Mutating a nanobody against an Lrp/AsnC family regulator

The target was an Lrp/AsnC family transcriptional regulator from Actinomycetota.

Target sequence: MVRAYVLIKVESGRTRDIIELLRELPTVERADSVTGPIDIIALVNADDPRALADLIFRSVQTMQGVKETDTRIVVDG

Starting nanobody, numbered sequentially along the chain: EVQLLESGGGLVQAGDSLRLSCAASGRTSSLRTMGWFRQAPGKEREFVAAIHLRVGYTYYADSVKGRFTISRDNAKNTVYLQMNSLKPEDTAIYYCAADTNRDTLGFGDEDEYDYWGQGTQVTVSS

Nothing was tested at the bench; all structures and effects on binding were computed.

The first candidate carried Y59Q+T104V+G106F and was predicted to perform better against the target than the starting design. In CDR2, Q59 lay against target Q64, as the tyrosine had. In CDR3, V104 gave up the threonine's faint contact with target L25, while F106 placed a ring against target T62 where glycine had made no lasting contact. Nearby, binder H52 traded its hydrogen bond to target E24 for packing, and binder V55 lost contact with target D17. The new ring may have helped, but the mutations were not tested separately. All three entered the baseline.

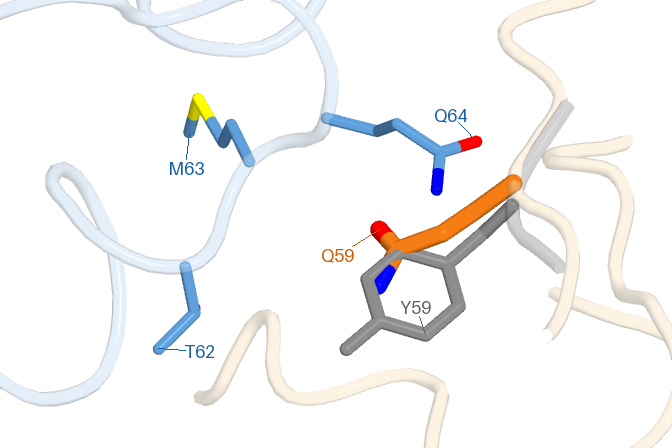
Y59Q beside target T62, M63 and Q64, with the old side chain gray, the new one orange and target residues blue. Here and below, any dashes link polar atoms that lie close in one sampled model; the text follows the consensus of the predictions, so the two can differ.

Next came Y57R in CDR2, which the model suggested left affinity far lower than the baseline's. The tyrosine had rested on target L21 and M63 and hydrogen-bonded to the backbone of target Q64. With arginine, the nanobody could not be placed reliably. A flexible, charged side chain was probably a poor substitute for a ring on this hydrophobic patch.

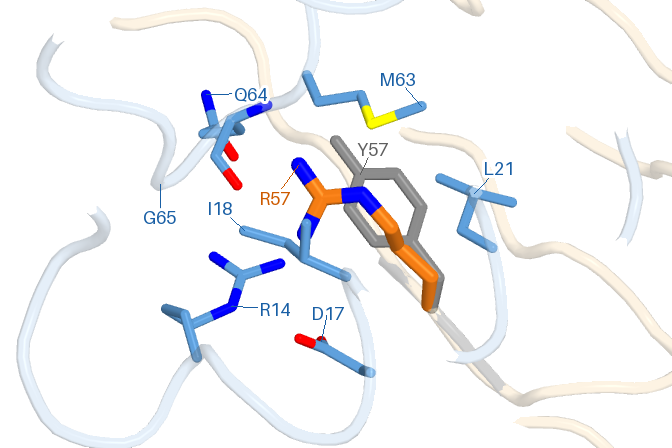
Y57R laid onto the earlier design's pose, near target R14, D17, L21, M63 and Q64.

Grafting H52N onto the baseline was predicted to loosen its grip greatly. This CDR2 histidine had lain against target L21 and E24, and the variant had no dependable binding geometry. Asparagine can also form hydrogen bonds, but it is smaller and has no ring, so it may have covered that surface less well.

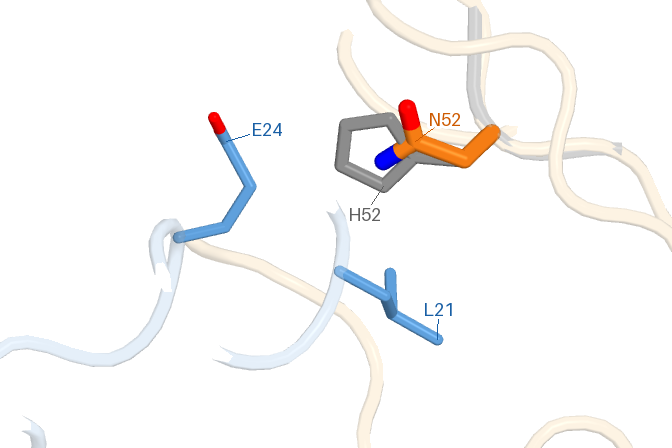
H52N laid onto the earlier design's pose, beside target L21 and E24.

Once L105F was introduced in CDR3, the modelled interaction strengthened. Leucine had touched target L21 and L25. Phenylalanine kept those contacts and reached target E24, while its backbone formed a hydrogen bond to target S59. Binder Y57 also gained contact with target D17. The broader side chain plausibly covered more of the patch formed by the target's leucines, and F105 joined the baseline.

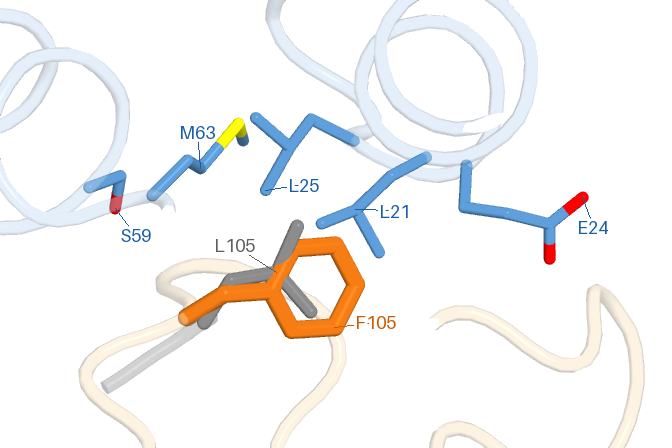
L105F among target L21, E24, L25, S59 and M63.

The following candidate, F105I, was judged by the model to be probably a worse binder. Isoleucine retained the contacts with target L21 and L25 and the backbone hydrogen bond to target S59, but no longer reached target E24, against which binder R54 now packed. Since both leucine and isoleucine trailed phenylalanine, the ring's size and shape seemed to matter beyond hydrophobicity alone. F105 stayed.

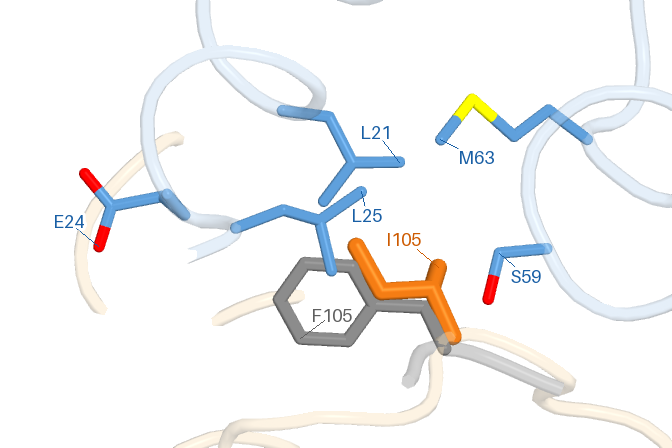
F105I among target L21, E24, L25, S59 and M63.

Y57R was then tried on the baseline containing F105, and this form was predicted to perform far worse. The tyrosine it replaced had touched target D17, L21 and M63 and bonded to the backbone of target Q64. Again no reliable complex emerged, so the improved CDR3 apparently could not compensate for losing this residue.

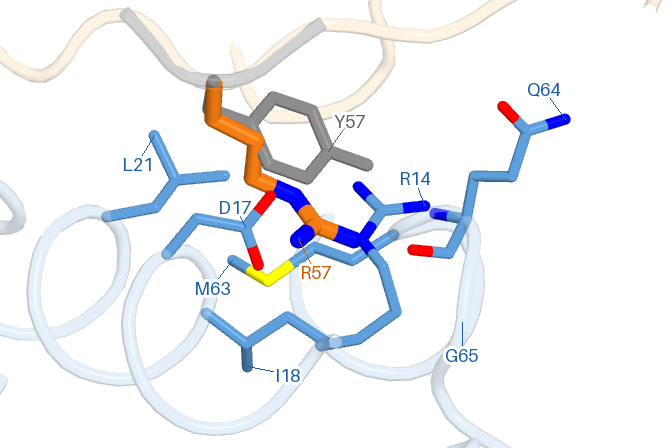
Y57R laid onto the pose of the design containing F105, near target D17, L21, M63 and Q64.

For Y57E, the model suggested an affinity far below the baseline's, and it could not settle on a pose. Glutamate might have been repelled by target D17, but that would not explain why arginine fared so poorly too. The simpler inference was that neither charged side chain could replace the tyrosine's combination of ring packing and hydrogen bonding.

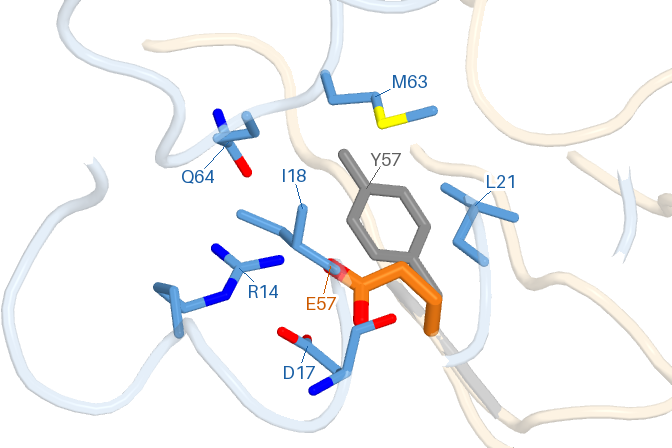
Y57E laid onto the earlier design's pose, near target R14, D17, L21, M63 and Q64.

Adding D103F to the baseline's CDR3 improved its predicted grip on the target. Aspartate had only grazed target L25 and P26, whereas phenylalanine settled against P26. Aromatic rings often stack well on proline, and the mutation also removed a charge from beside a nonpolar surface. Further contacts appeared between binder R54 and target E24, binder V55 and target L21, and binder V104 and target R58. F103 was carried forward.

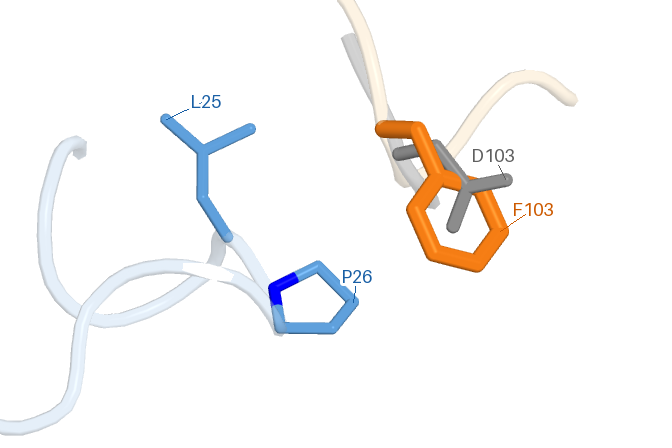
D103F beside target L25 and P26.

With Y57R+F106L+E112L introduced, the computed interaction weakened sharply, and the nanobody's placement became uncertain. In the baseline, Y57 had engaged target D17, L21 and Q64, F106 had rested on target T62, and E112 in CDR3 had formed a salt bridge with target R58. Y57R alone had already been enough to produce such a result, so this candidate revealed little about the other two mutations.

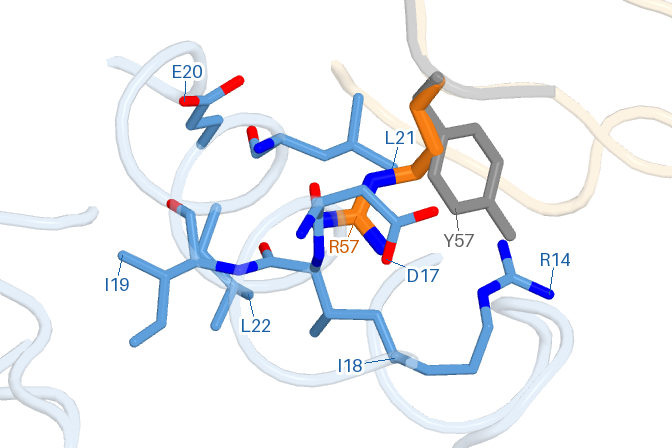
Y57R laid onto the earlier design's pose, near target R14, D17, I18, E20 and L21.

R54Y, in CDR2, was predicted to give a much poorer binder than the baseline. Arginine had both lain against target E24 and formed a salt bridge with it. Tyrosine offers bulk and a hydroxyl but no positive charge, and the variant had no trustworthy pose. The charge pairing was probably important on this acidic part of the target's helix.

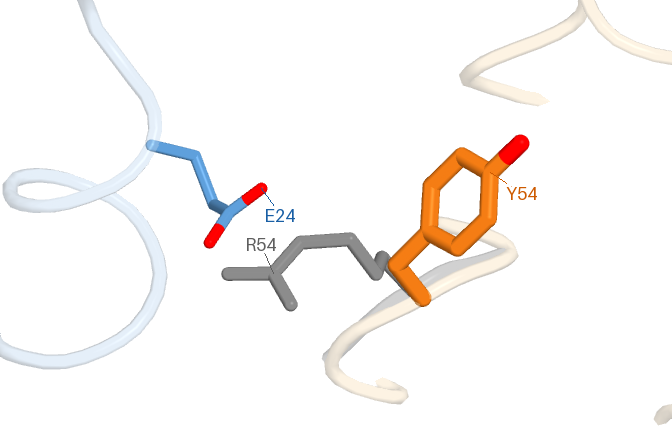
R54Y laid onto the earlier design's pose, beside target E24.

The R54W+T58S+F107D form was expected to perform far worse than the baseline, and no convincing complex was found for it. Tryptophan removed the charge that had paired with target E24. Serine replaced a CDR2 threonine whose backbone had bonded to target R14, an interaction serine could in principle keep. Aspartate put a charge where a CDR3 ring had met target L21. The mutations at 54 and 107 were the likelier causes, though neither was isolated.

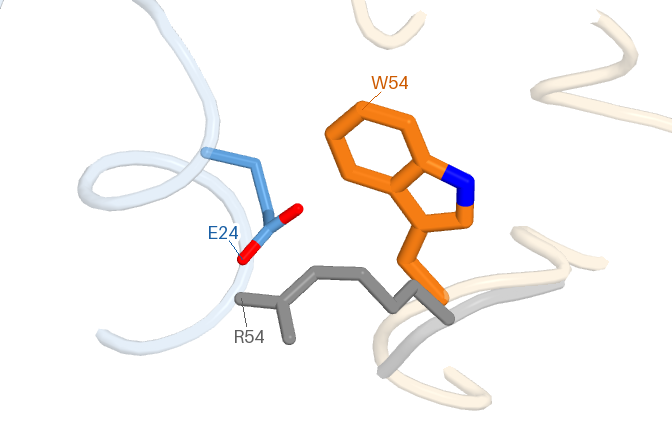
R54W laid onto the earlier design's pose, beside target E24.

The model suggested that Y57W+R102Q+F105V left affinity far lower than before, with no reliable pose to inspect. Tryptophan is aromatic, but larger than Y57 and without its hydroxyl. R102, in CDR3, had only brushed target E24, L25 and P26. Valine offered much less surface than F105 had spread over target L21, E24 and L25. With two well-connected residues changed together, the loss could not be assigned to either.

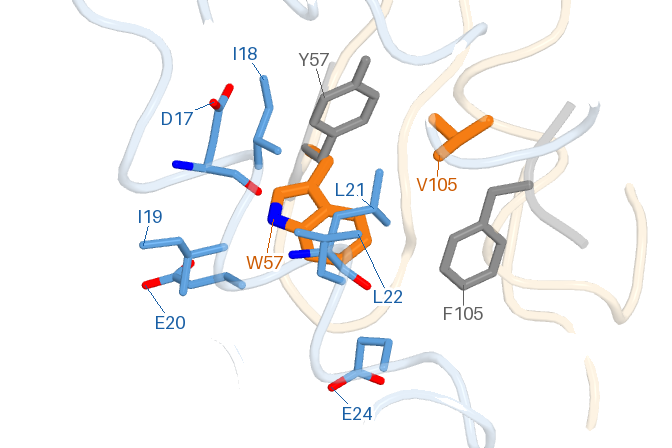
F105V and Y57W laid onto the earlier design's pose, near target D17, E20, L21 and E24.

Placing V55N in the baseline's CDR2 greatly loosened its predicted grip and left its position on the target unresolved. Valine had nestled against target E20, L21 and E24. The two glutamates might seem to invite a polar partner, but their side chains have nonpolar stems. Together with the leucine, these probably suited a compact hydrophobic residue better than an amide.

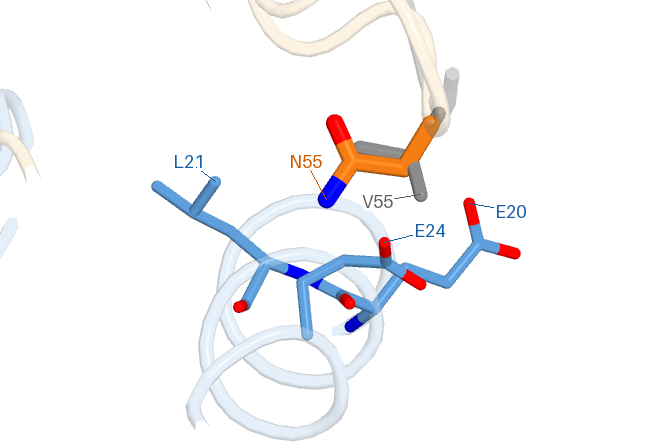
V55N laid onto the earlier design's pose, beside target E20, L21 and E24.

Once F105I+F106I+F107Y was introduced, the modelled interaction weakened. I105 kept no stable contact, giving up the phenylalanine's packing and its backbone bonds to target S59 and T62. I106 touched target R58 instead of T62, while Y107 still met target L21. Binder Q59 lost its hydrogen bonds to the backbone of target T62 and Q64, and binder V104 left target R58. The result agreed with F105I alone, although the other mutations may have contributed.

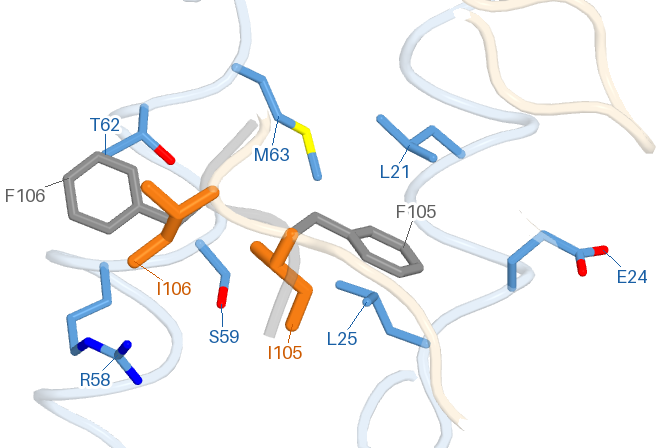
F105I and F106I near target L21, E24, L25, R58, S59 and T62.

R102M+F103I+F105L was rated by the model as probably a far worse binder. M102, like the arginine, only skimmed the target. I103 lost the ring's contact with target P26 and merely grazed L25. L105 kept target L21, L25 and S59, but lost E24 and the bond to T62. Binder Q59 also lost its bond to the backbone of target Q64. Removing two rings that had each helped separately was a plausible explanation.

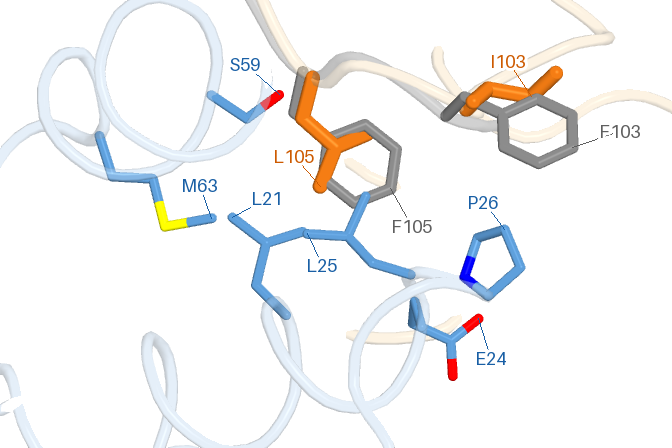
F105L and F103I near target L21, E24, L25, P26 and S59.

Against the target, the F106Y form was predicted to perform worse than the baseline. Tyrosine kept the phenylalanine's contact with target T62 and added one with target R58, so the contacts did not explain the decline. Touching more of the target did not guarantee a better design.

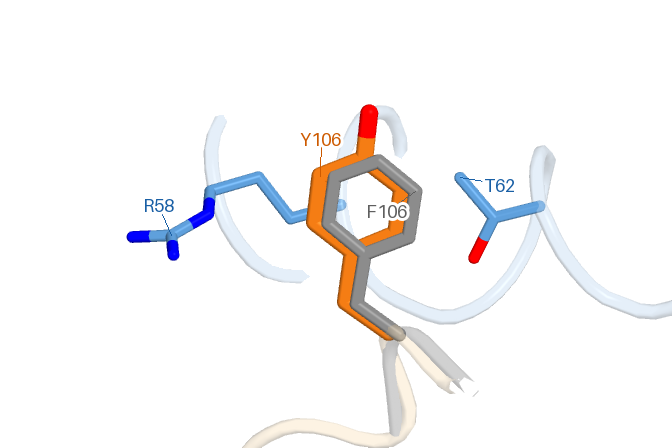
F106Y beside target R58 and T62.

For F107Y, the model suggested an affinity far below the baseline's. Phenylalanine had sat against target L21, which tyrosine scarcely reached. Binder Q59 lost its bonds to the backbone of target T62 and Q64, and binder F105 lost contact with target E24. The hydroxyl may have been hard to accommodate, disturbing neighbouring contacts. Yet F105I+F106I+F107Y had kept the L21 contact and suffered less, so the cost seemed to depend on the surrounding loop.

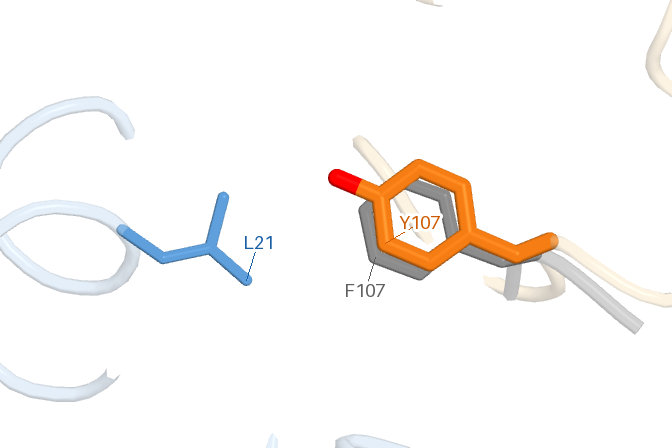
F107Y beside target L21.

The best design overall carried Y59Q+D103F+T104V+L105F+G106F. It was predicted to bind far better than the starting nanobody, although its modelled interface was only moderately confident.

Final sequence: EVQLLESGGGLVQAGDSLRLSCAASGRTSSLRTMGWFRQAPGKEREFVAAIHLRVGYTQYADSVKGRFTISRDNAKNTVYLQMNSLKPEDTAIYYCAADTNRFVFFFGDEDEYDYWGQGTQVTVSS

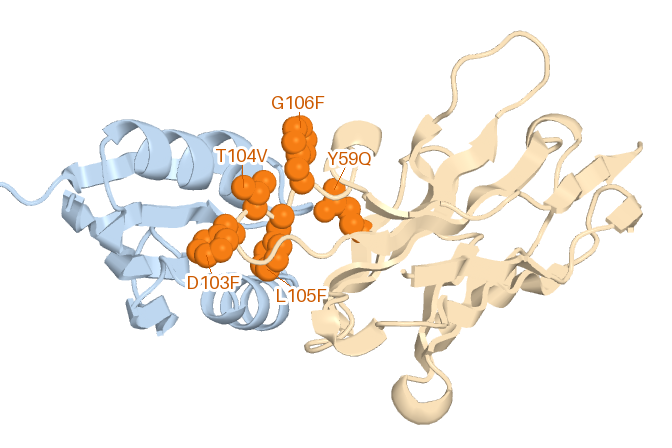
The whole final complex, with the target pale blue, the binder pale orange and side chains that differ from the start shown as orange spheres.

The predictions favored a binder that surrounded target L21 with rings and nonpolar side chains. From CDR2, this meant histidine at 52, a compact valine at 55 and tyrosine at 57, which also bonded to the backbone of target Q64. From CDR3, they favored phenylalanine at 105 across target L21, E24 and L25, at 107 against L21, at 103 against P26 and at 106 against T62.

Polar interactions bordered this core. The clearest preference was for a positively charged arginine at binder position 54, paired with target E24. Binder Q59 bonded to the backbone of target T62 and Q64, the backbones of binder T58 and Y60 bonded to target R14 and Q64 respectively, and binder E112 paired with target R58, though their individual contributions were not isolated.

The predictions argued against either charge at binder position 57, asparagine at 52 or 55, losing the positive charge at 54, smaller aliphatic side chains at 105, and an added hydroxyl on the rings at 106 or 107.